# Reading a nanobody interface, swap by swap

The binder covers a largely helical surface on a homeodomain phBC6A51-type domain-containing protein from Lysinibacillus, where hydrophobic side chains lie among polar and charged ones.

Target sequence: MIYEKRFYKAYLVPDTEKARLMRELKGHEAKVTTIILLAQNDGYLTQEQVAQLVGVTRMTLYRWRHYDYVYQYELERQYDLMSEHYSREFRRSSRRKLSAESIMSDYDNVMMMMGLT

Starting nanobody: QVQLQESGGGLVQAGESLRLSCAASGGTSSTFIMGWFRQAPGKEREFVASIIPSIDLTYAMDFVKGRFTISRDNSKNTLYLQMNSLKPEDTAVYYCAAMNSVGNMKSPSSYDYWGQGTQVTVSS

The predicted pose of the binder on its target:
């Protein structure tokens, strides 16, 4: 099956984390929105499209990503949370390797969720 | 072809709440972003809020922040706008809209499909 690039759908940023992001970015909703979009984006959206969605220029988004320390920290934090989430799901699948029938199913699901199949 | 139908509008007093619904039918699995706009008499359509349903990501204008909440029930293909603490300046026709191709979420020209609108009137 050719899998089209999309957002990572198996993990949704919790409302508590969205609220924390809003506080850390001083209520700047466009920054928070682009952080979540970039962290959950699996090649579906370009940087230009992410900027376009919230009505800022590509240069504005570039400046946030490269010169805004809080933005950079929070974006990298979201990448880490995404990576930790999928690693936990993979480790859970590994513990079930004692059951041969479940191993292939969980591996396929993790690979599909990460956009690798 | 996506079809959108709004409901839930009406006349309310300032400070009261309303919940608008938008029933979506047709190629809704291909819909990328859904949103609410409003248009007061003599004014242009104004962006209120939007959602990317696949990741439950919402975006709203400052003038409605804390008062309006956009949400979606994926099992019913229904978009909601919960409007609390309504003010007379919220009086408008509210439109549901959907975007298939990526564009500016705040721009009406980015949305491909529109409902007929539902009237919300807030008296003082």

Residues are numbered sequentially along each chain, with no antibody numbering scheme. Every structure and outcome here comes from computer prediction, not from an assay.

The binder's three recognition loops, CDR1, CDR2 and CDR3, all meet the target. Each mutant is built from and compared with the incumbent, the best design so far, which is initially the starting nanobody.

## 1. Would L57G+Y59L change predicted binding?

Yes, it becomes far weaker, and the incumbent stays. In the binder's CDR2, Leu57 rests on target Ile36 and Leu37, and Tyr59 on target Glu29 and Val54. The mutant has no reliable pose. Glycine removes a hydrophobic side chain and leucine lacks tyrosine's ring and hydroxyl, so either swap could be responsible.

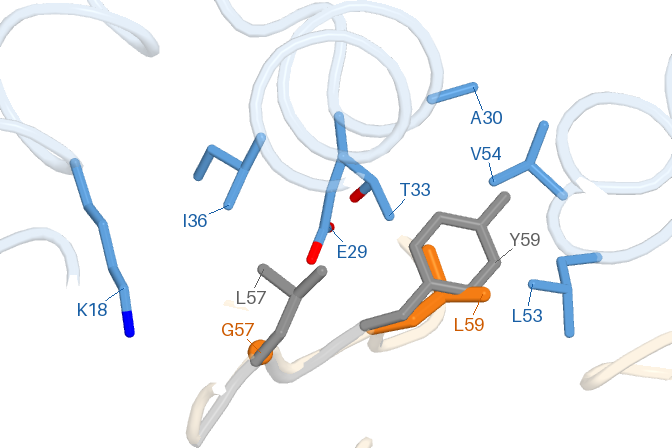
L57G+Y59L laid onto the incumbent's pose near target Glu29, Ile36 and Val54, with old side chains gray, new ones orange and target residues blue. Dashes in these pictures mark polar contacts in a single prediction; only those that persist from model to model count as bonds in the text.

## 2. True or false: I55S+M105I strengthens predicted binding?

False; it gets far weaker. Binder Ile55, in CDR2, lies against target Phe7, Leu12 and Gln40. Binder Met105, in CDR3, sits on target Leu53, and their backbones form a hydrogen bond. The mutant cannot be placed confidently. Serine offers little hydrophobic surface, and isoleucine branches close to the backbone, so both are plausible culprits.

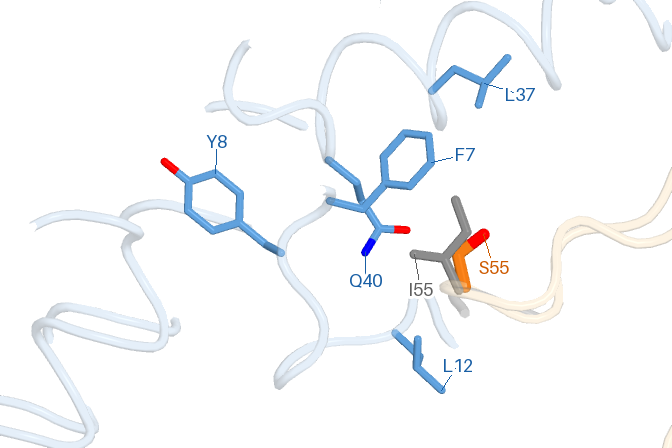
I55S laid onto the incumbent's pose beside target Phe7, Leu12 and Gln40.

## 3. Would F32L+M105I be predicted to bind better or worse?

Far worse than the incumbent. Binder Phe32, in CDR1, touches target Tyr44 and Leu53, so both swaps alter neighbors of Leu53. No dependable pose emerges. M105I has now appeared in two poor mutants, which casts suspicion on it without isolating its effect.

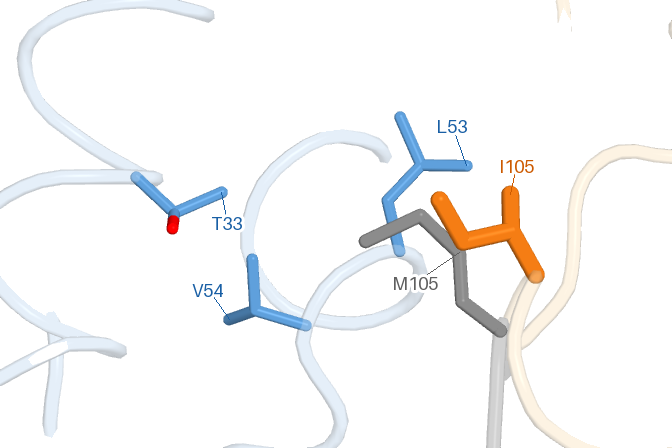
M105I near target Thr33, Leu53 and Val54.

## 4. Would I55Y+L57K alter the computed binding?

Yes, it is far weaker, with an uncertain pose. The binder gains a bulky ring where Ile55 meets target Phe7 and Leu12, and a positive charge where Leu57 meets target Ile36 and Leu37. Crowding, or the cost of burying a charge, could explain the loss.

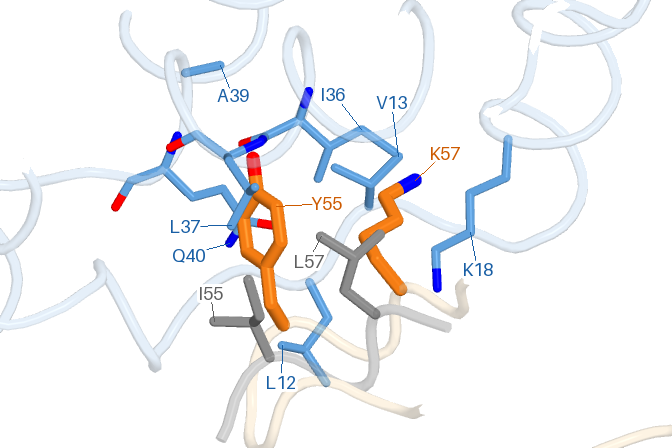
I55Y+L57K laid onto the incumbent's pose near target Leu12, Ile36, Leu37 and Gln40.

## 5. True or false: G103R+M105F improves modelled binding?

False; it falls sharply, and the pose is unresolved. Binder Gly103, in CDR3, only grazes target Gln52 and Leu53. Arginine adds bulk and restricts the backbone there, while phenylalanine replaces flexible Met105 with a rigid ring. Either might disturb the loop's backbone hydrogen bond to target Leu53.

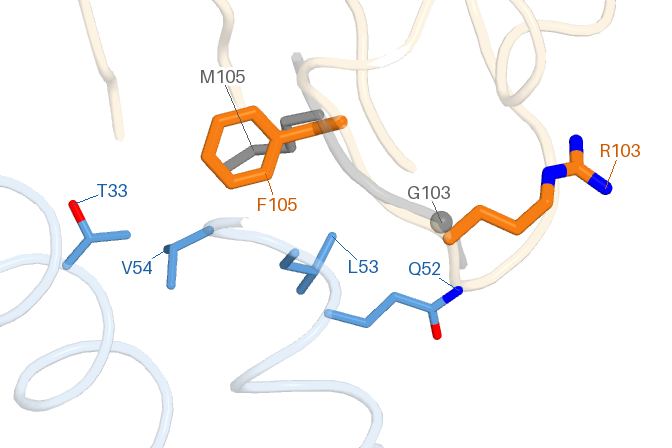
G103R+M105F laid onto the incumbent's pose near target Gln52, Leu53 and Val54.

## 6. Would F32W+D56E be expected to bind better or worse?

Worse than the incumbent. Binder Phe32 contacts target Tyr44 and Leu53, and binder Asp56, in CDR2, has a backbone hydrogen bond with target Lys18. Both swaps keep the side chain's character while enlarging it. The extra size may fit poorly, but there is no trustworthy pose to show where.

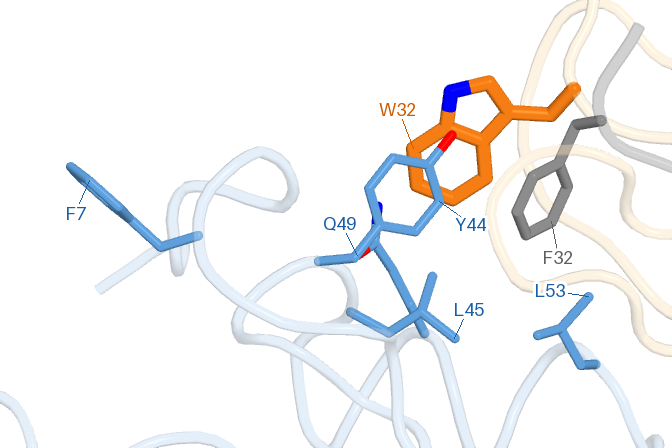
F32W near target Tyr44, Leu45 and Leu53.

## 7. Would I52T+G103S make a difference to predicted binding?

Yes, it is far weaker, with no settled pose. Binder Ile52, in CDR2, merely brushes target Phe7 and Leu37, and Gly103 is similarly peripheral. Such light contacts do not explain the drop. These residues may help shape their loops.

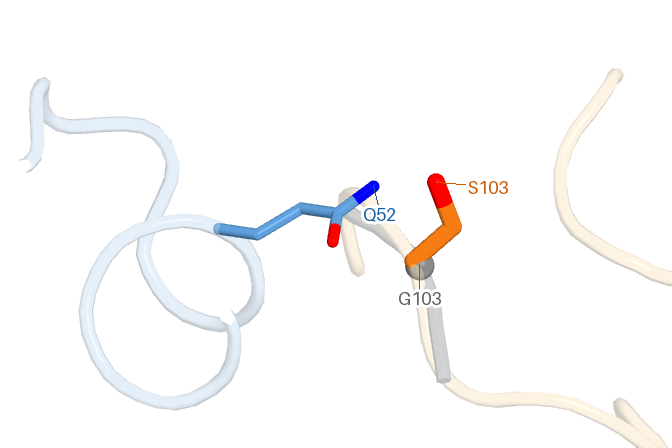
G103S laid onto the incumbent's pose beside target Gln52.

## 8. True or false: L57I+T58I strengthens computed binding?

False; it weakens, and the placement is unreliable. L57I reshapes the binder side chain facing target Ile36 and Leu37. T58I removes a hydroxyl from a CDR2 residue that skims target Glu29 and Thr33. Hydrophobic character alone seems insufficient, though the two effects cannot be separated.

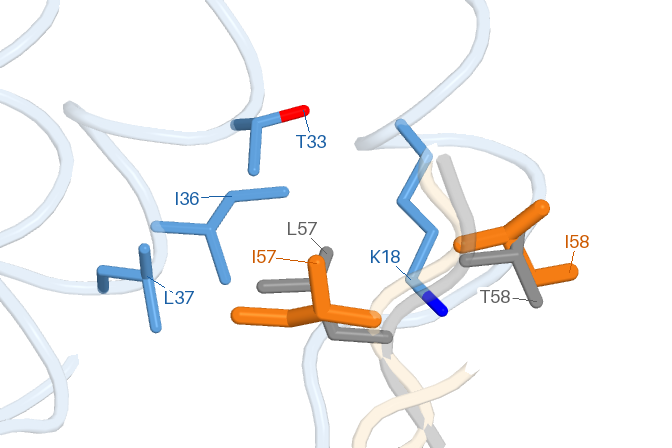
L57I+T58I laid onto the incumbent's pose near target Thr33, Ile36 and Leu37.

## 9. Would S54T+G103I be predicted to bind better or worse?

Far worse, with no convincing pose. Binder Ser54, in CDR2, lightly touches target Phe7 and Lys9, and threonine adds only a methyl group. Replacing Gly103 with isoleucine is more drastic. All three mutants lacking this glycine fare badly, suggesting that CDR3 needs its flexibility, although each carries a second swap.

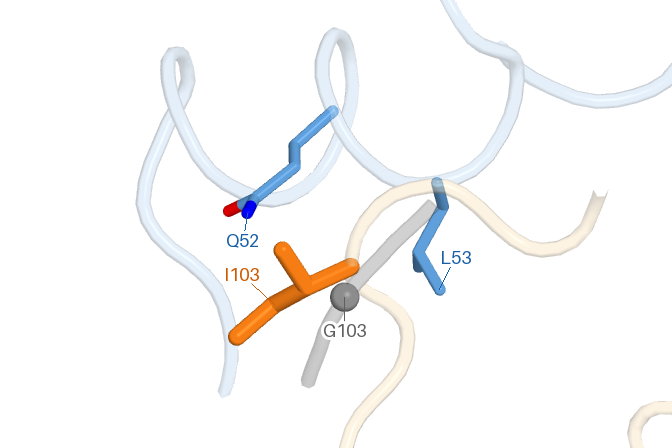
G103I laid onto the incumbent's pose beside target Gln52 and Leu53.

## 10. Would I55G+Y59T shift the modelled binding?

Yes, it becomes far weaker. Glycine removes the binder side chain lying against target Phe7, Leu12 and Gln40, and threonine is probably too short to match Tyr59's reach to target Glu29 and Val54. The pose is uncertain, perhaps because CDR2 loses contact surface at both positions.

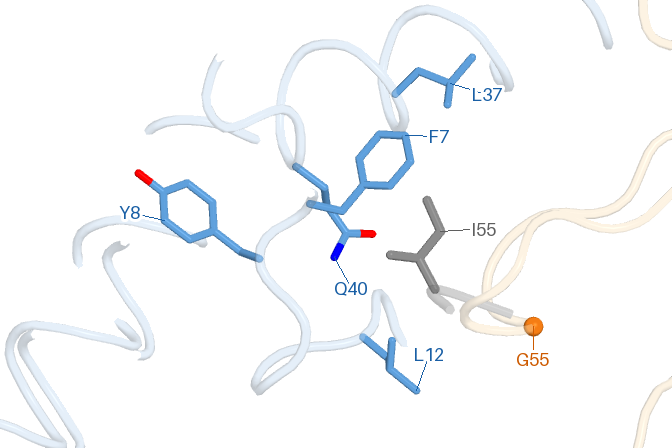
I55G laid onto the incumbent's pose near target Phe7, Leu12 and Gln40.

## 11. True or false: V102N strengthens predicted binding?

False; it gets far weaker, and this time a single swap is responsible. Binder Val102, in CDR3, nestles against target Gln49 and Leu53, whereas the mutant has no assured pose. Asparagine is similar in size but polar, suggesting that this spot favors a nonpolar side chain. The starting design remains the incumbent.

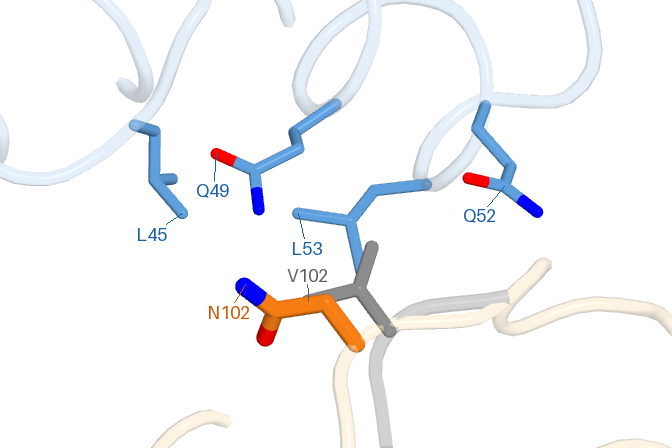
V102N near target Leu45, Gln49, Gln52 and Leu53.

## 12. Would I33V+S54R be expected to bind better or worse?

Better, and it becomes the incumbent. In the binder's CDR1, Val33 grazes target Leu53 just as isoleucine does. Arg54 reaches farther than serine, forming a salt bridge with target Asp42 and lying against Tyr44. Binder Ile55 also gains a backbone hydrogen bond with target Gln40. The contacts point toward arginine, but the swaps are not tested separately.

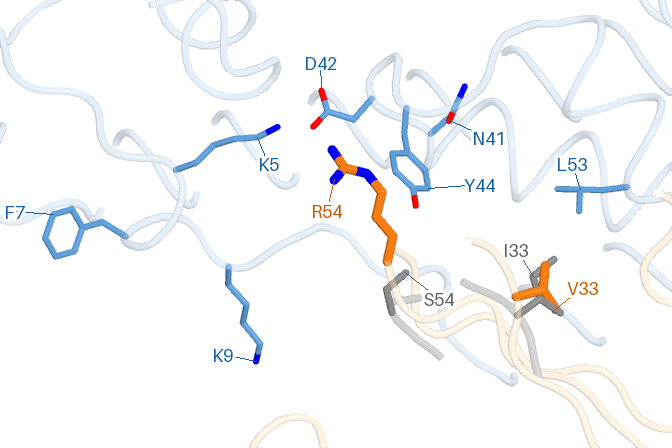
I33V+S54R near target Phe7, Asp42, Tyr44 and Leu53.

## 13. Would R54S+M99R change the computed binding?

Yes, it is far weaker, and the pose becomes doubtful. Serine cannot reproduce binder Arg54's salt bridge to target Asp42 and is likely to lose Tyr44 too. M99R puts a charge into CDR3 at a position that just reaches hydrophobic target Leu53. Either could contribute, and the incumbent keeps Arg54 and Met99.

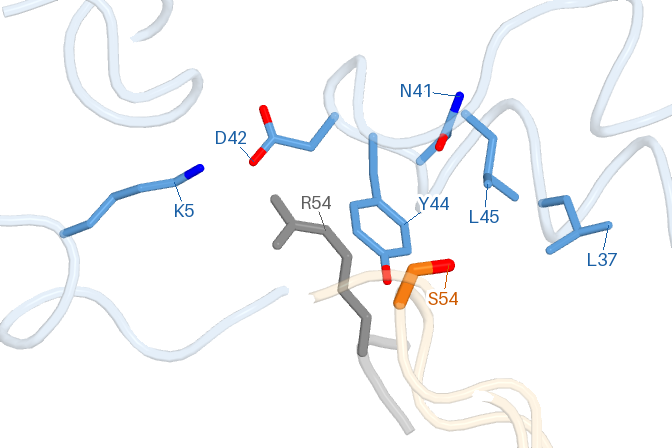
R54S laid onto the incumbent's pose near target Asn41, Asp42 and Tyr44.

## 14. True or false: F32I+R54Q improves predicted binding?

True, and both swaps carry forward. Binder Phe32 touches target Tyr44 and Leu45 in the incumbent, but Ile32 makes no steady target contact. Gln54 rests on target Phe7, giving up arginine's contacts with Asp42 and Tyr44. Binder Ile55 loses its backbone hydrogen bond with target Gln40.

These mostly lost contacts do not explain the gain. Still, neither the ring at 32 nor the salt bridge appears essential.

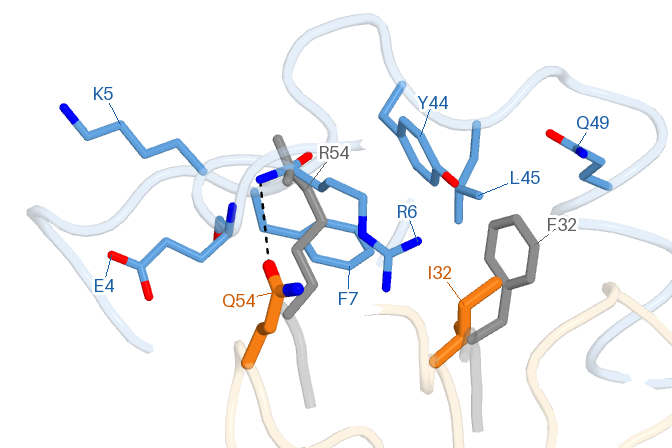
F32I+R54Q near target Phe7, Tyr44 and Leu45.

## 15. Would Q54S be predicted to bind better or worse?

Worse, so the incumbent keeps Gln54. This binder side chain lies against target Phe7, which the shorter serine hardly reaches. Both are polar and uncharged, so reach is the likely difference. That also fits the long arginine's good showing here.

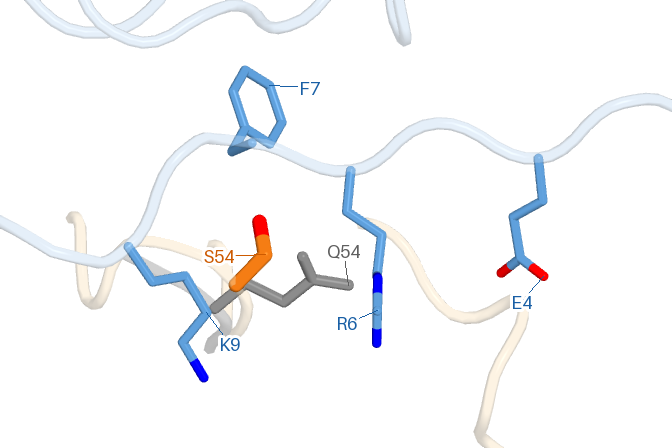
Q54S near target Arg6, Phe7 and Lys9.

## 16. Would L57V alter the modelled binding?

Yes, it is stronger, and this mutant becomes the incumbent. Binder Leu57 contacts target Thr33, Ile36 and Leu37. Valine keeps the hydrophobic pair and trades Thr33 for Gln40 as the pose shifts. Binder Gln54 moves from target Phe7 to Tyr44, while Ile55 regains its backbone hydrogen bond with Gln40 and meets Asn41. Binder Ile52 and Tyr59 lose their packing against target Leu37 and Glu29, respectively.

A shorter side chain that is still hydrophobic may let CDR2 settle differently. Glycine, lysine and isoleucine, each tried here in a weaker double mutant, do not offer that combination.

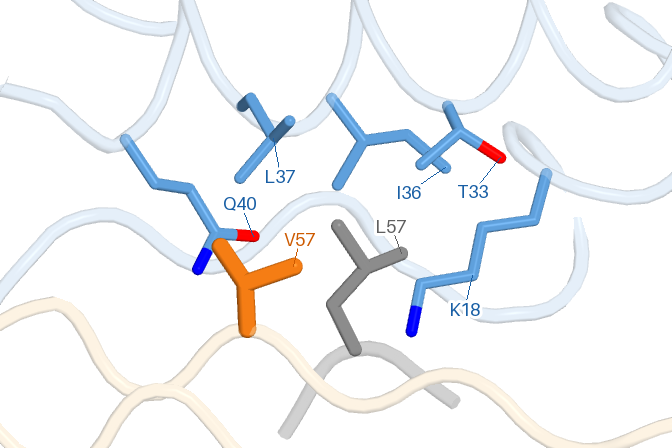
L57V near target Thr33, Ile36, Leu37 and Gln40.

## 17. True or false: I55S strengthens computed binding?

False; it gets far weaker, and the incumbent stands. Binder Ile55 lies against target Gln40, Asn41 and Tyr44, with a backbone hydrogen bond to Gln40. Serine exchanges all this for a hydrogen bond to Asn41, and binder Asp56 loses its own backbone hydrogen bond with Gln40. Isoleucine's bulk probably helps hold this stretch of CDR2 in place.

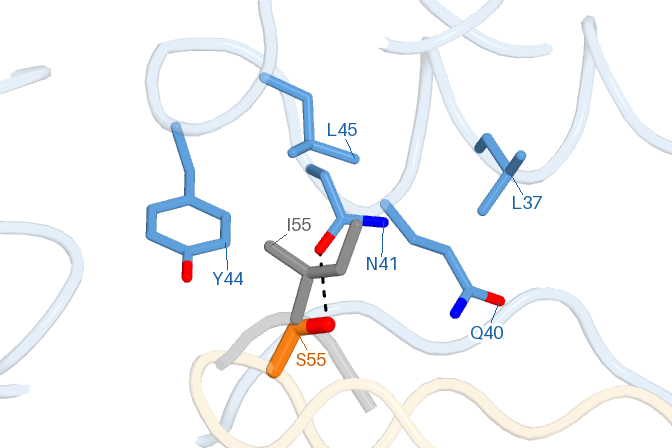
I55S near target Gln40, Asn41 and Tyr44.

## What this target wants from a binder

The best design overall is mutant 16, carrying F32I+I33V+S54Q+L57V. It is predicted to bind far better than the starting nanobody, with a confidently modelled interface.

Final sequence: QVQLQESGGGLVQAGESLRLSCAASGGTSSTIVMGWFRQAPGKEREFVASIIPQIDVTYAMDFVKGRFTISRDNSKNTLYLQMNSLKPEDTAVYYCAAMNSVGNMKSPSSYDYWGQGTQVTVSS

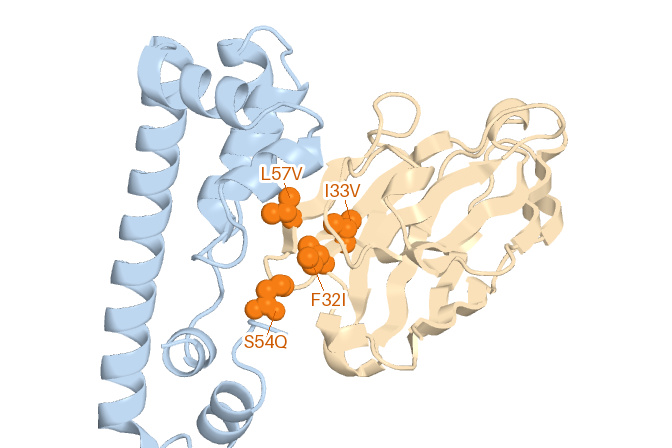
The final complex, with the target pale blue, the binder pale orange and side chains that differ from the start as orange spheres.

In CDR2, the predictions favor reach at binder position 54, where glutamine meets target Tyr44, isoleucine at 55 against target Gln40, Asn41 and Tyr44, and a compact valine at 57 on target Ile36 and Leu37. Single swaps support each of these choices. Binder Ile55 and Asp56 form backbone hydrogen bonds with target Gln40, and Asp56 also touches Leu12.

In CDR3, they favor a small nonpolar residue at 102, against target Gln49, Gln52 and Leu53. Binder Asn104 and Met105 pair their backbones with target Gln52 and Leu53, respectively. Nearer the helix bearing target Glu29, binder Tyr59 hydrogen-bonds to that acid and Lys106 forms a salt bridge with it. Framework Asp62 leaves a like charge close to Glu29, and replacing it is untested.

The predictions argue most clearly against serine at 54 or 55 and asparagine at 102. With less certainty, because the swaps come in pairs, they favor keeping Tyr59, Gly103 and Met105 and avoiding glycine or lysine at 57. Close-fitting side chains and backbone hydrogen bonds appear to matter more here than adding bulk or preserving every salt bridge.